User: The target is a DUF1292 domain-containing protein from Paenibacillaceae: MEIVILEAQMSRDADGYVGTVRFEAKGHSQPYELTLHSKSGEDWGYSLLFYGKSGVESEIMAVEERLEEDDELFDKLVGAALESMNPEPS

The starting binder is a nanobody: QVQLQESGGGLVQPGSSLRLSCAASGFTFDDYYMHWVRQAPGKGPEWVSIISGDDSTTNYATSVKGRFSISRDNPSKTLYLQMNSLRPEDSAVYYCARNRGPSGRGSLFIFTPAYRGQGTQVTVSS

Structure prediction before any mutation:
Amino acid sequence: MEIVILEAQMSRDADGYVGTVRFEAKGHSQPYELTLHSKSGEDWGYSLLFYGKSGVESEIMAVEERLEEDDELFDKLVGAALESMNPEPS
Amino acid sequence: QVQLQESGGGLVQPGSSLRLSCAASGFTFDDYYMHWVRQAPGKGPEWVSIISGDDSTTNYATSVKGRFSISRDNPSKTLYLQMNSLRPEDSAVYYCARNRGPSGRGSLFIFTPAYRGQGTQVTVSS
Repeated sequence: MEIVILEAQMSRDADGYVGTVRFEAKGHSQPYELTLHSKSGEDWGYSLLFYGKSGVESEIMAVEERLEEDDELFDKLVGAALESMNPEPS
Repeated sequence: QVQLQESGGGLVQPGSSLRLSCAASGFTFDDYYMHWVRQAPGKGPEWVSIISGDDSTTNYATSVKGRFSISRDNPSKTLYLQMNSLRPEDSAVYYCARNRGPSGRGSLFIFTPAYRGQGTQVTVSS
């Protein structure tokens, strides 16, 4: 399954990180949106949604299973979101 | 068989508060992370909030942080969303949703009909 990142963003506040990655899976009917969240930036949870409108359930279940099984892919998506974050003055 | 039923939506003015409820059955409620997701007409679904099975961990979308509060009552198998300072852009159908797998797996969530209710409409209009 080939993943193509379309957009990525991340923000941070006192409660931690919340970010969004929009991507396509080659051969699938619709793009996806992955919402990422973490308190520390080290342990990440995610919520996987169809982007734009509802799509094919078997396709999004396959994407979720791939994200669960493939740490390198998941880390790539998290990394894209972190790299997109506009640095705050520190 | 997973069943989730949202209630508590309505038509309110900007600045108002609403409390949404979600009654759960057909699974061991305490074992699962729960979410709220909303969808406005003609838009894709938007993740709103998450809460862990023991309610020790919560998080919120940036657009609602500070205004919305997720909670749960495990004895009654009920999920809640307290919505304060409502704005017109909060208008949507709100769905409660369950993680695909039990709580030991982090936020393994897919927004599909198998793991969500029918939704409750919230309309914020001036």

Where does it sit?

Advisor: It covers target strands carrying His37 and Tyr46 to Leu49, plus the helical stretch from Glu57 to Glu68. The binder's framework and CDR2 lie on the strands, while CDR3 pairs with the backbone of target Leu48 and reaches the helix. Numbering is sequential along each chain, with no antibody scheme. All structures and effects on binding here are computed, not measured.

User: Does S107T+L108G disrupt the binder's association with the target?

Advisor: No, predicted association is about the same, so the start remains the running best. In CDR3, position 107 grazes target Tyr46 either way. Gly108 gives up leucine's packing against target Tyr46, Glu64 and Glu68, suggesting that this packing contributes little here.

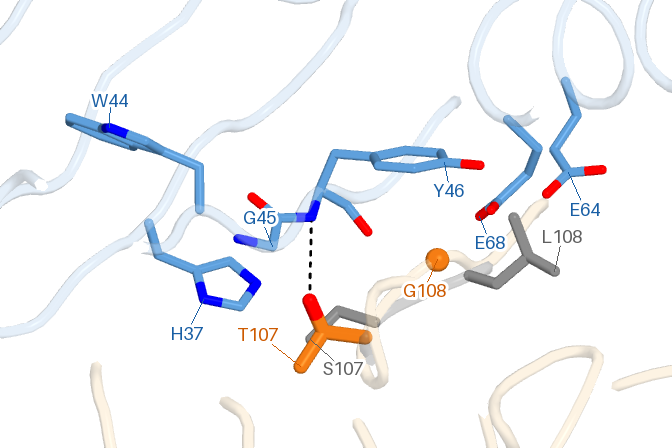
S107T+L108G near target Tyr46, Glu64 and Glu68, with old side chains gray, new ones orange and target residues blue. These views use one predicted model apiece and draw its polar contacts as dashes; the text counts only contacts that most of the models share.

User: After H35Q+S107D, does the binder attach better?

Advisor: Yes, it is predicted to attach better, and this becomes the running best. In CDR1, Gln35 hydrogen-bonds to target Ser47, which histidine only brushed, while binder Trp47 leaves that serine and gains target Val18. Asp107 has no steady contact. The glutamine bond may help, but neither change is tested alone.

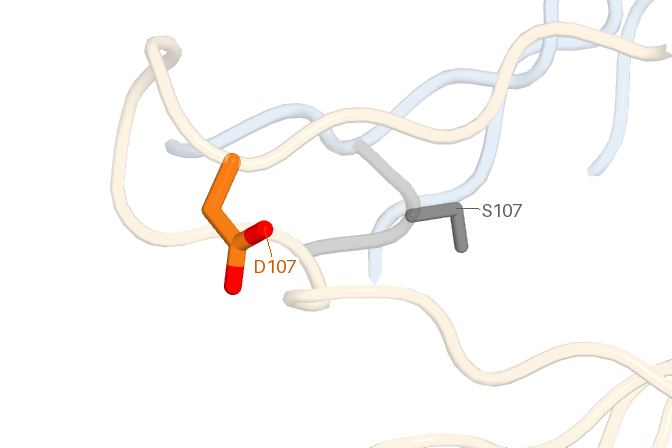
S107D, with the old binder laid onto the new pose.

User: Does F109N+I110T weaken or strengthen binding?

Advisor: It strengthens predicted binding, and both CDR3 changes carry forward. Asn109 keeps the backbone pairing with target Leu48 and rests against target Tyr46 instead of Ser47. Both new residues bond through their backbones to target Glu64, and Thr110 adds a side-chain bond. Smaller polar residues may suit this acidic neighbor.

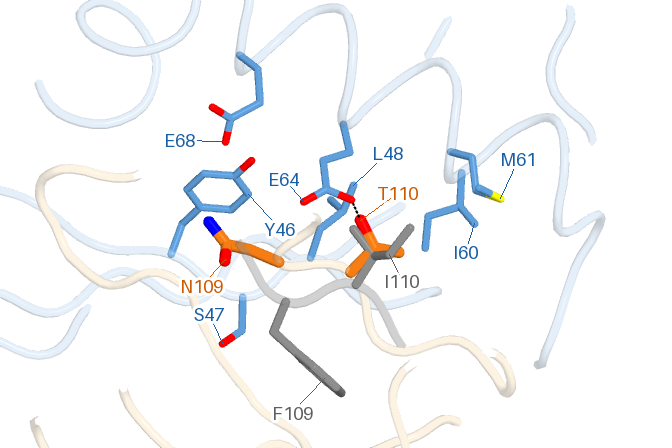
F109N+I110T beside target Tyr46, Leu48 and Glu64.

User: Does T58Y+T112R improve affinity?

Advisor: No, predicted affinity drops. CDR2 position 58 hardly reaches target Asp15 either way. In CDR3, Arg112 lies against target Met61, whereas threonine lay against Glu57, so the added charge finds no salt bridge despite the acids nearby.

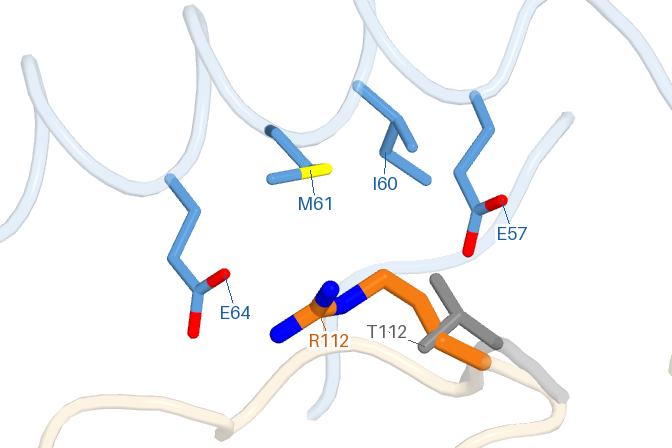
T112R near target Glu57 and Met61.

User: Does P102A+N109E reduce affinity?

Advisor: Yes, modelled affinity decreases. In CDR3, Ala102 loses proline's fit against target Asp43, Trp44 and Gly45. Glu109 loses the contacts with target Tyr46 and Leu48 and only skims Glu64. Lost packing and repulsion between acids are both plausible causes.

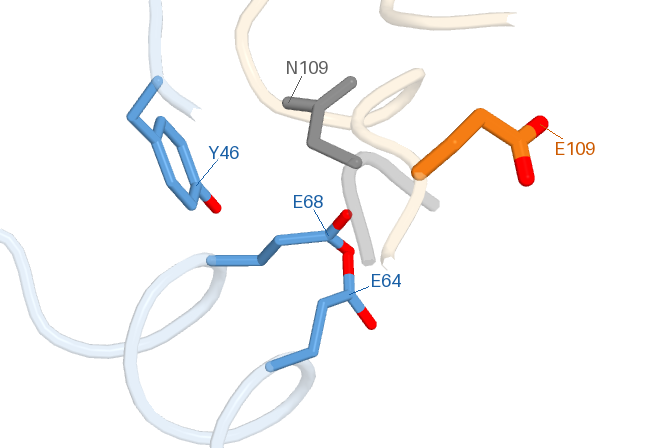
N109E near target Tyr46, Glu64 and Glu68.

User: Does N99T disrupt association?

Advisor: Yes, predicted association is severely disrupted. Asn99 in CDR3 hydrogen-bonds to target Ser47 and the backbone of Tyr46, while threonine holds no steady contact. Its short, branched side chain probably cannot replace the amide.

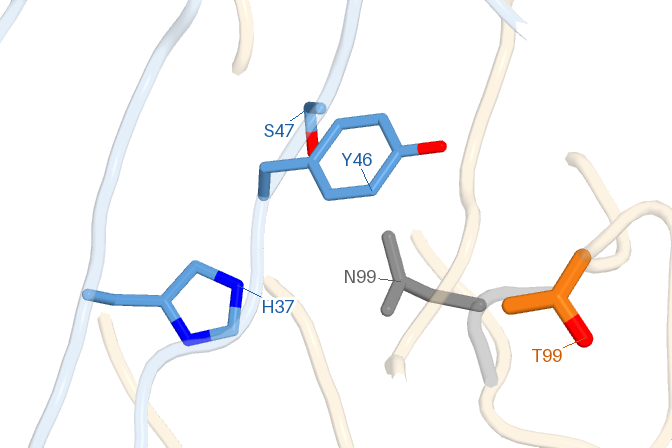
N99T beside target Tyr46 and Ser47.

User: Does the binder attach better after Q35G+N109I?

Advisor: No, it is expected to attach less well. Gly35 has no side chain to bond with target Ser47. Ile109 pairs with the target backbone at Tyr46 and Leu48 but loses the bond to Glu64. Binder Asn99 also loses its bonds, suggesting wider damage to this polar network.

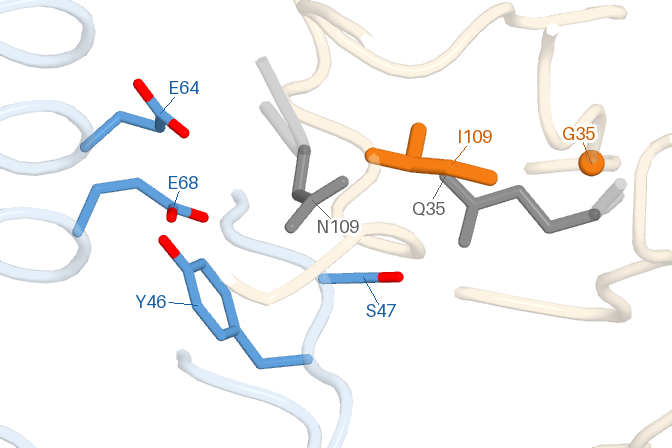
Q35G+N109I near target Tyr46, Ser47 and Glu64.

User: Does N99S weaken or strengthen binding?

Advisor: It greatly weakens predicted binding. Ser99 merely brushes target Tyr46 and Ser47, where asparagine made hydrogen bonds. As with threonine, a hydroxyl seems to lack the amide's reach and geometry.

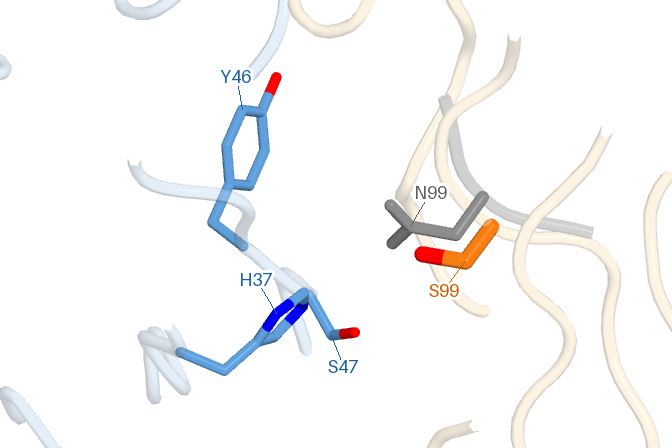
N99S beside target His37, Tyr46 and Ser47.

User: Does affinity improve with Q35R+G101M?

Advisor: No, computed affinity drops sharply. Previously, Gln35 bonded to target Ser47, and Gly101 in CDR3 grazed target Gly45. The mutant cannot be placed reliably, so crowding by the larger side chains is only a guess.

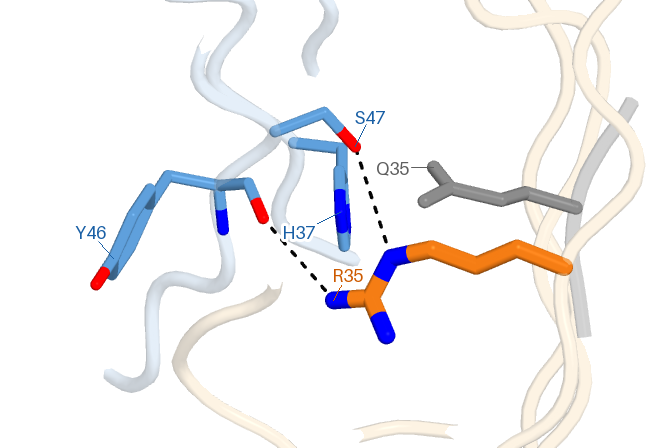
Q35R near target His37, Tyr46 and Ser47.

User: Does D107S+F111R reduce affinity?

Advisor: Yes, predicted affinity falls steeply. In the running best, Asp107 skims target Glu64, and Phe111 in CDR3 pairs with the backbone of target Leu48. Arginine might unsettle that pairing, but the mutant's position is too uncertain to assign contacts or blame.

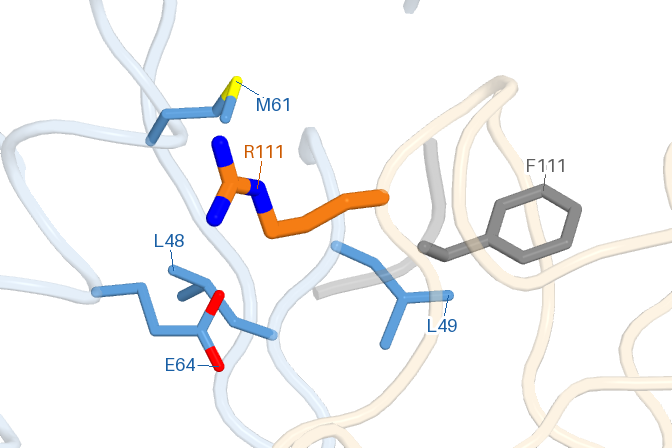
F111R near target Leu48 and Leu49, with the mutant laid onto the earlier design's pose.

User: Does R105T disrupt association?

Advisor: Yes, modelled association is weaker. Arg105 in CDR3 only grazes target Glu68, and threonine has no lasting contact. So small a difference hardly explains the result, though losing a positive charge near an acidic helix may matter.

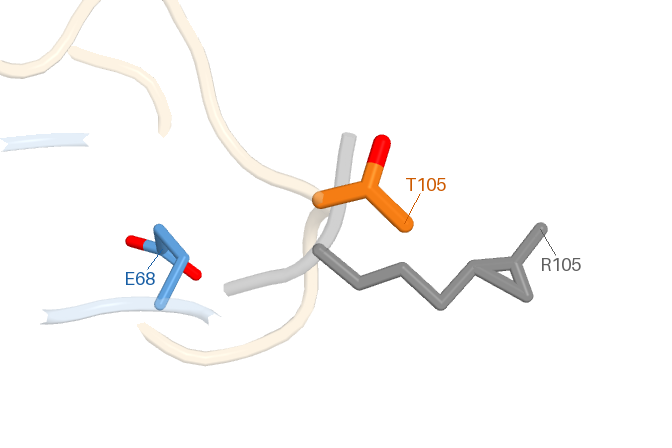
R105T near target Glu68.

User: After Y33Q+R105N, does the binder attach better?

Advisor: No, it is predicted to attach far less well. The changes remove a CDR1 ring resting on target His37 and, again, the arginine near target Glu68. No dependable placement emerges, so the new contacts are unknown.

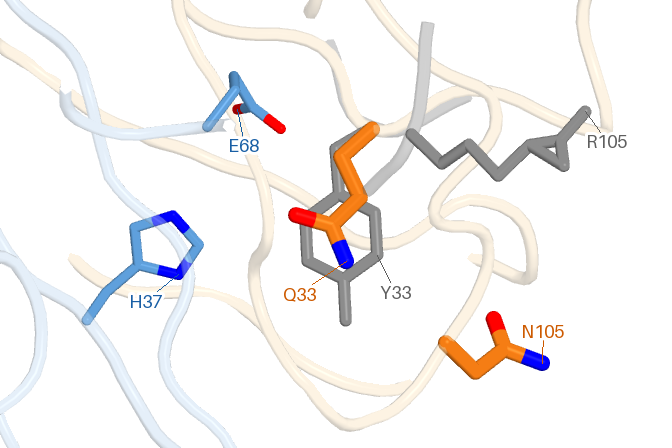
Y33Q+R105N near target His37 and Glu68, with the mutant laid onto the earlier design's pose.

User: Does N99F+P102S weaken or strengthen binding?

Advisor: It weakens computed binding greatly. Phe99 has no amide to bond with target Tyr46 and Ser47, and Ser102 loses proline's packing along target Asp43 to Gly45. Binder Arg100 gains a salt bridge to target Glu64, apparently too little to compensate.

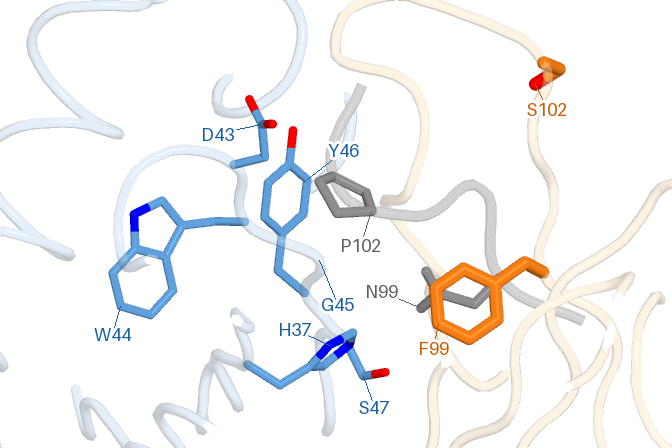
N99F+P102S along target Asp43 to Ser47.

User: Does N109L improve affinity?

Advisor: No, predicted affinity is about steady, and the running best keeps Asn109. Leucine retains the backbone bond to target Glu64 but loses the contacts with Tyr46 and Leu48. Binder Phe111 also loses its backbone pairing. New packing of binder Val37 against target Leu49 may offset this.

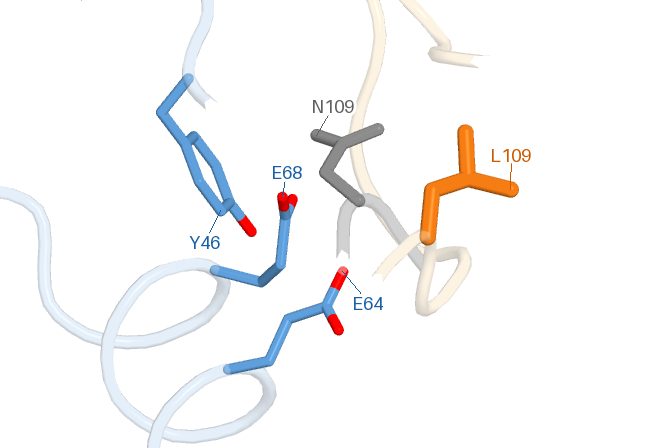
N109L near target Tyr46 and Glu64.

User: Does N59Y reduce affinity?

Advisor: No, predicted affinity increases greatly, making this the running best. In CDR2, Tyr59 keeps the packing against target Val18 and His37, adds Ser38, and trades a bond to the backbone of Asp15 for one to that of Lys39. The ring probably covers the strand surface better while carrying its hydroxyl farther.

CDR3 also adjusts. Binder Ser103 pairs with the backbone of target Trp44, and binder Arg105 settles against target Tyr46 and Glu68, although binder Asn109 and Thr110 lose bonds to target Glu64.

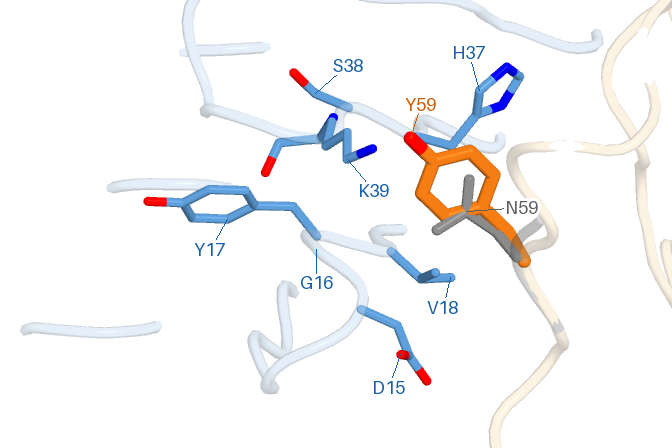
N59Y among target Val18, His37, Ser38 and Lys39.

User: Does G106H disrupt association?

Advisor: Yes, association is predicted to weaken. In CDR3, His106 exchanges glycine's backbone bond to target Glu64 for packing against Glu68. Binder Ser103 loses target Trp44, and binder Arg105 loses target Tyr46 and Leu67, though the bonds from Asn109 and Thr110 return. The loop may need glycine's flexibility here.

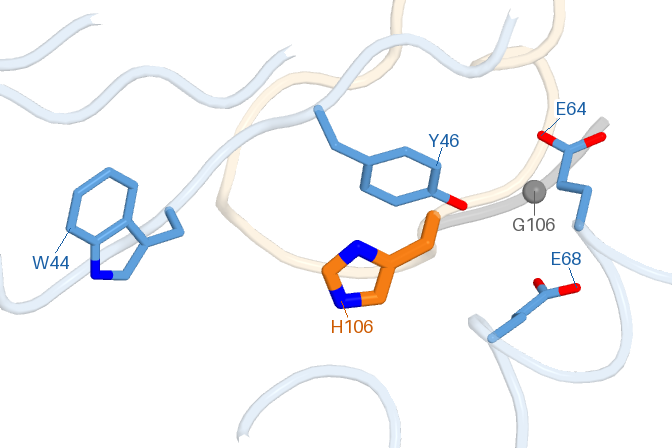
G106H near target Trp44, Tyr46, Glu64 and Glu68.

User: Does the binder attach better with N109L+T110I?

Advisor: No, modelled attachment is much poorer. Leu109 keeps the backbone pairing with target Leu48 but loses the packing and hydrogen bond that asparagine now makes with Tyr46. Ile110 stays against target Glu64 and swaps Leu48 for Met61. Since N109L alone changed little, suspicion falls on T110I or the combination, but that comparison predates binder Tyr59.

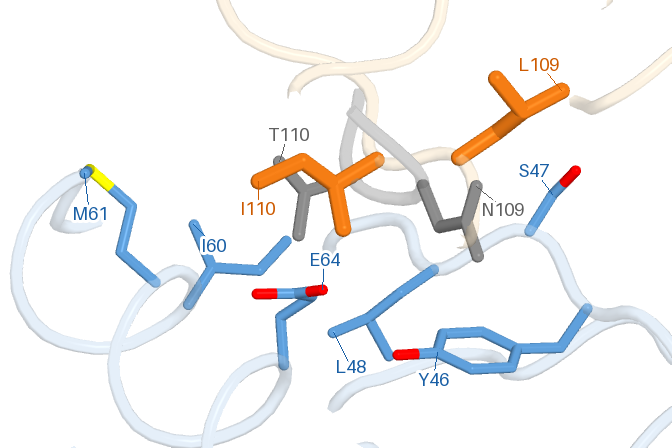
N109L+T110I beside target Tyr46, Leu48, Met61 and Glu64.

User: Which design is best overall?

Advisor: The one carrying H35Q+N59Y+S107D+F109N+I110T. It is predicted to bind far better than the start, with a confidently modelled interface.

Its sequence is: QVQLQESGGGLVQPGSSLRLSCAASGFTFDDYYMQWVRQAPGKGPEWVSIISGDDSTTYYATSVKGRFSISRDNPSKTLYLQMNSLRPEDSAVYYCARNRGPSGRGDLNTFTPAYRGQGTQVTVSS

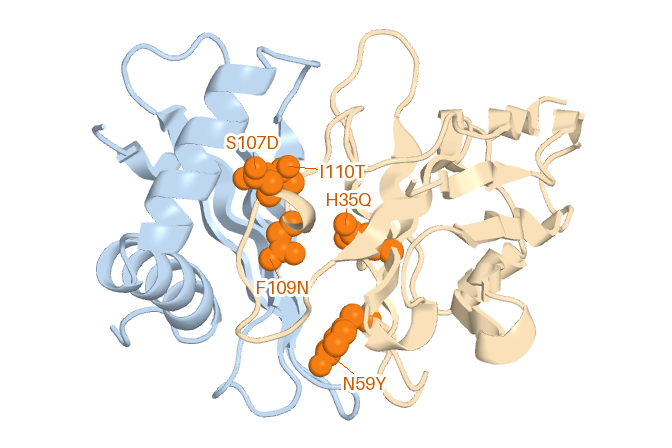
The whole final complex, with the target pale blue, the binder pale orange and side chains that differ from the start as orange spheres.

User: What does this target want from a binder?

Advisor: The predictions favor tyrosine at binder position 59, lying across target Val18, His37 and Ser38, and asparagine at binder position 99, bonding to target Tyr46 and Ser47. Single changes support both, as they do binder Arg105 and Gly106 beside the acidic helix.

With less certainty, because the evidence comes from paired changes, they favor binder Gln35 facing target Ser47, binder Pro102 against target Asp43 and Gly45, and the small polar pair Asn109 and Thr110 near target Leu48 and Glu64. The binder's aromatic Tyr33 and Phe111 also seem worth keeping.

They disfavor replacing the amide at binder position 99 with a short hydroxyl side chain, removing the charge at 105, or adding histidine's bulk at 106. Although the site is acidic, every mutant that introduces arginine, at binder position 35, 111 or 112, is predicted to bind worse, in each case alongside another change. Well-placed hydrogen bonds and close packing appear to matter more than added charge.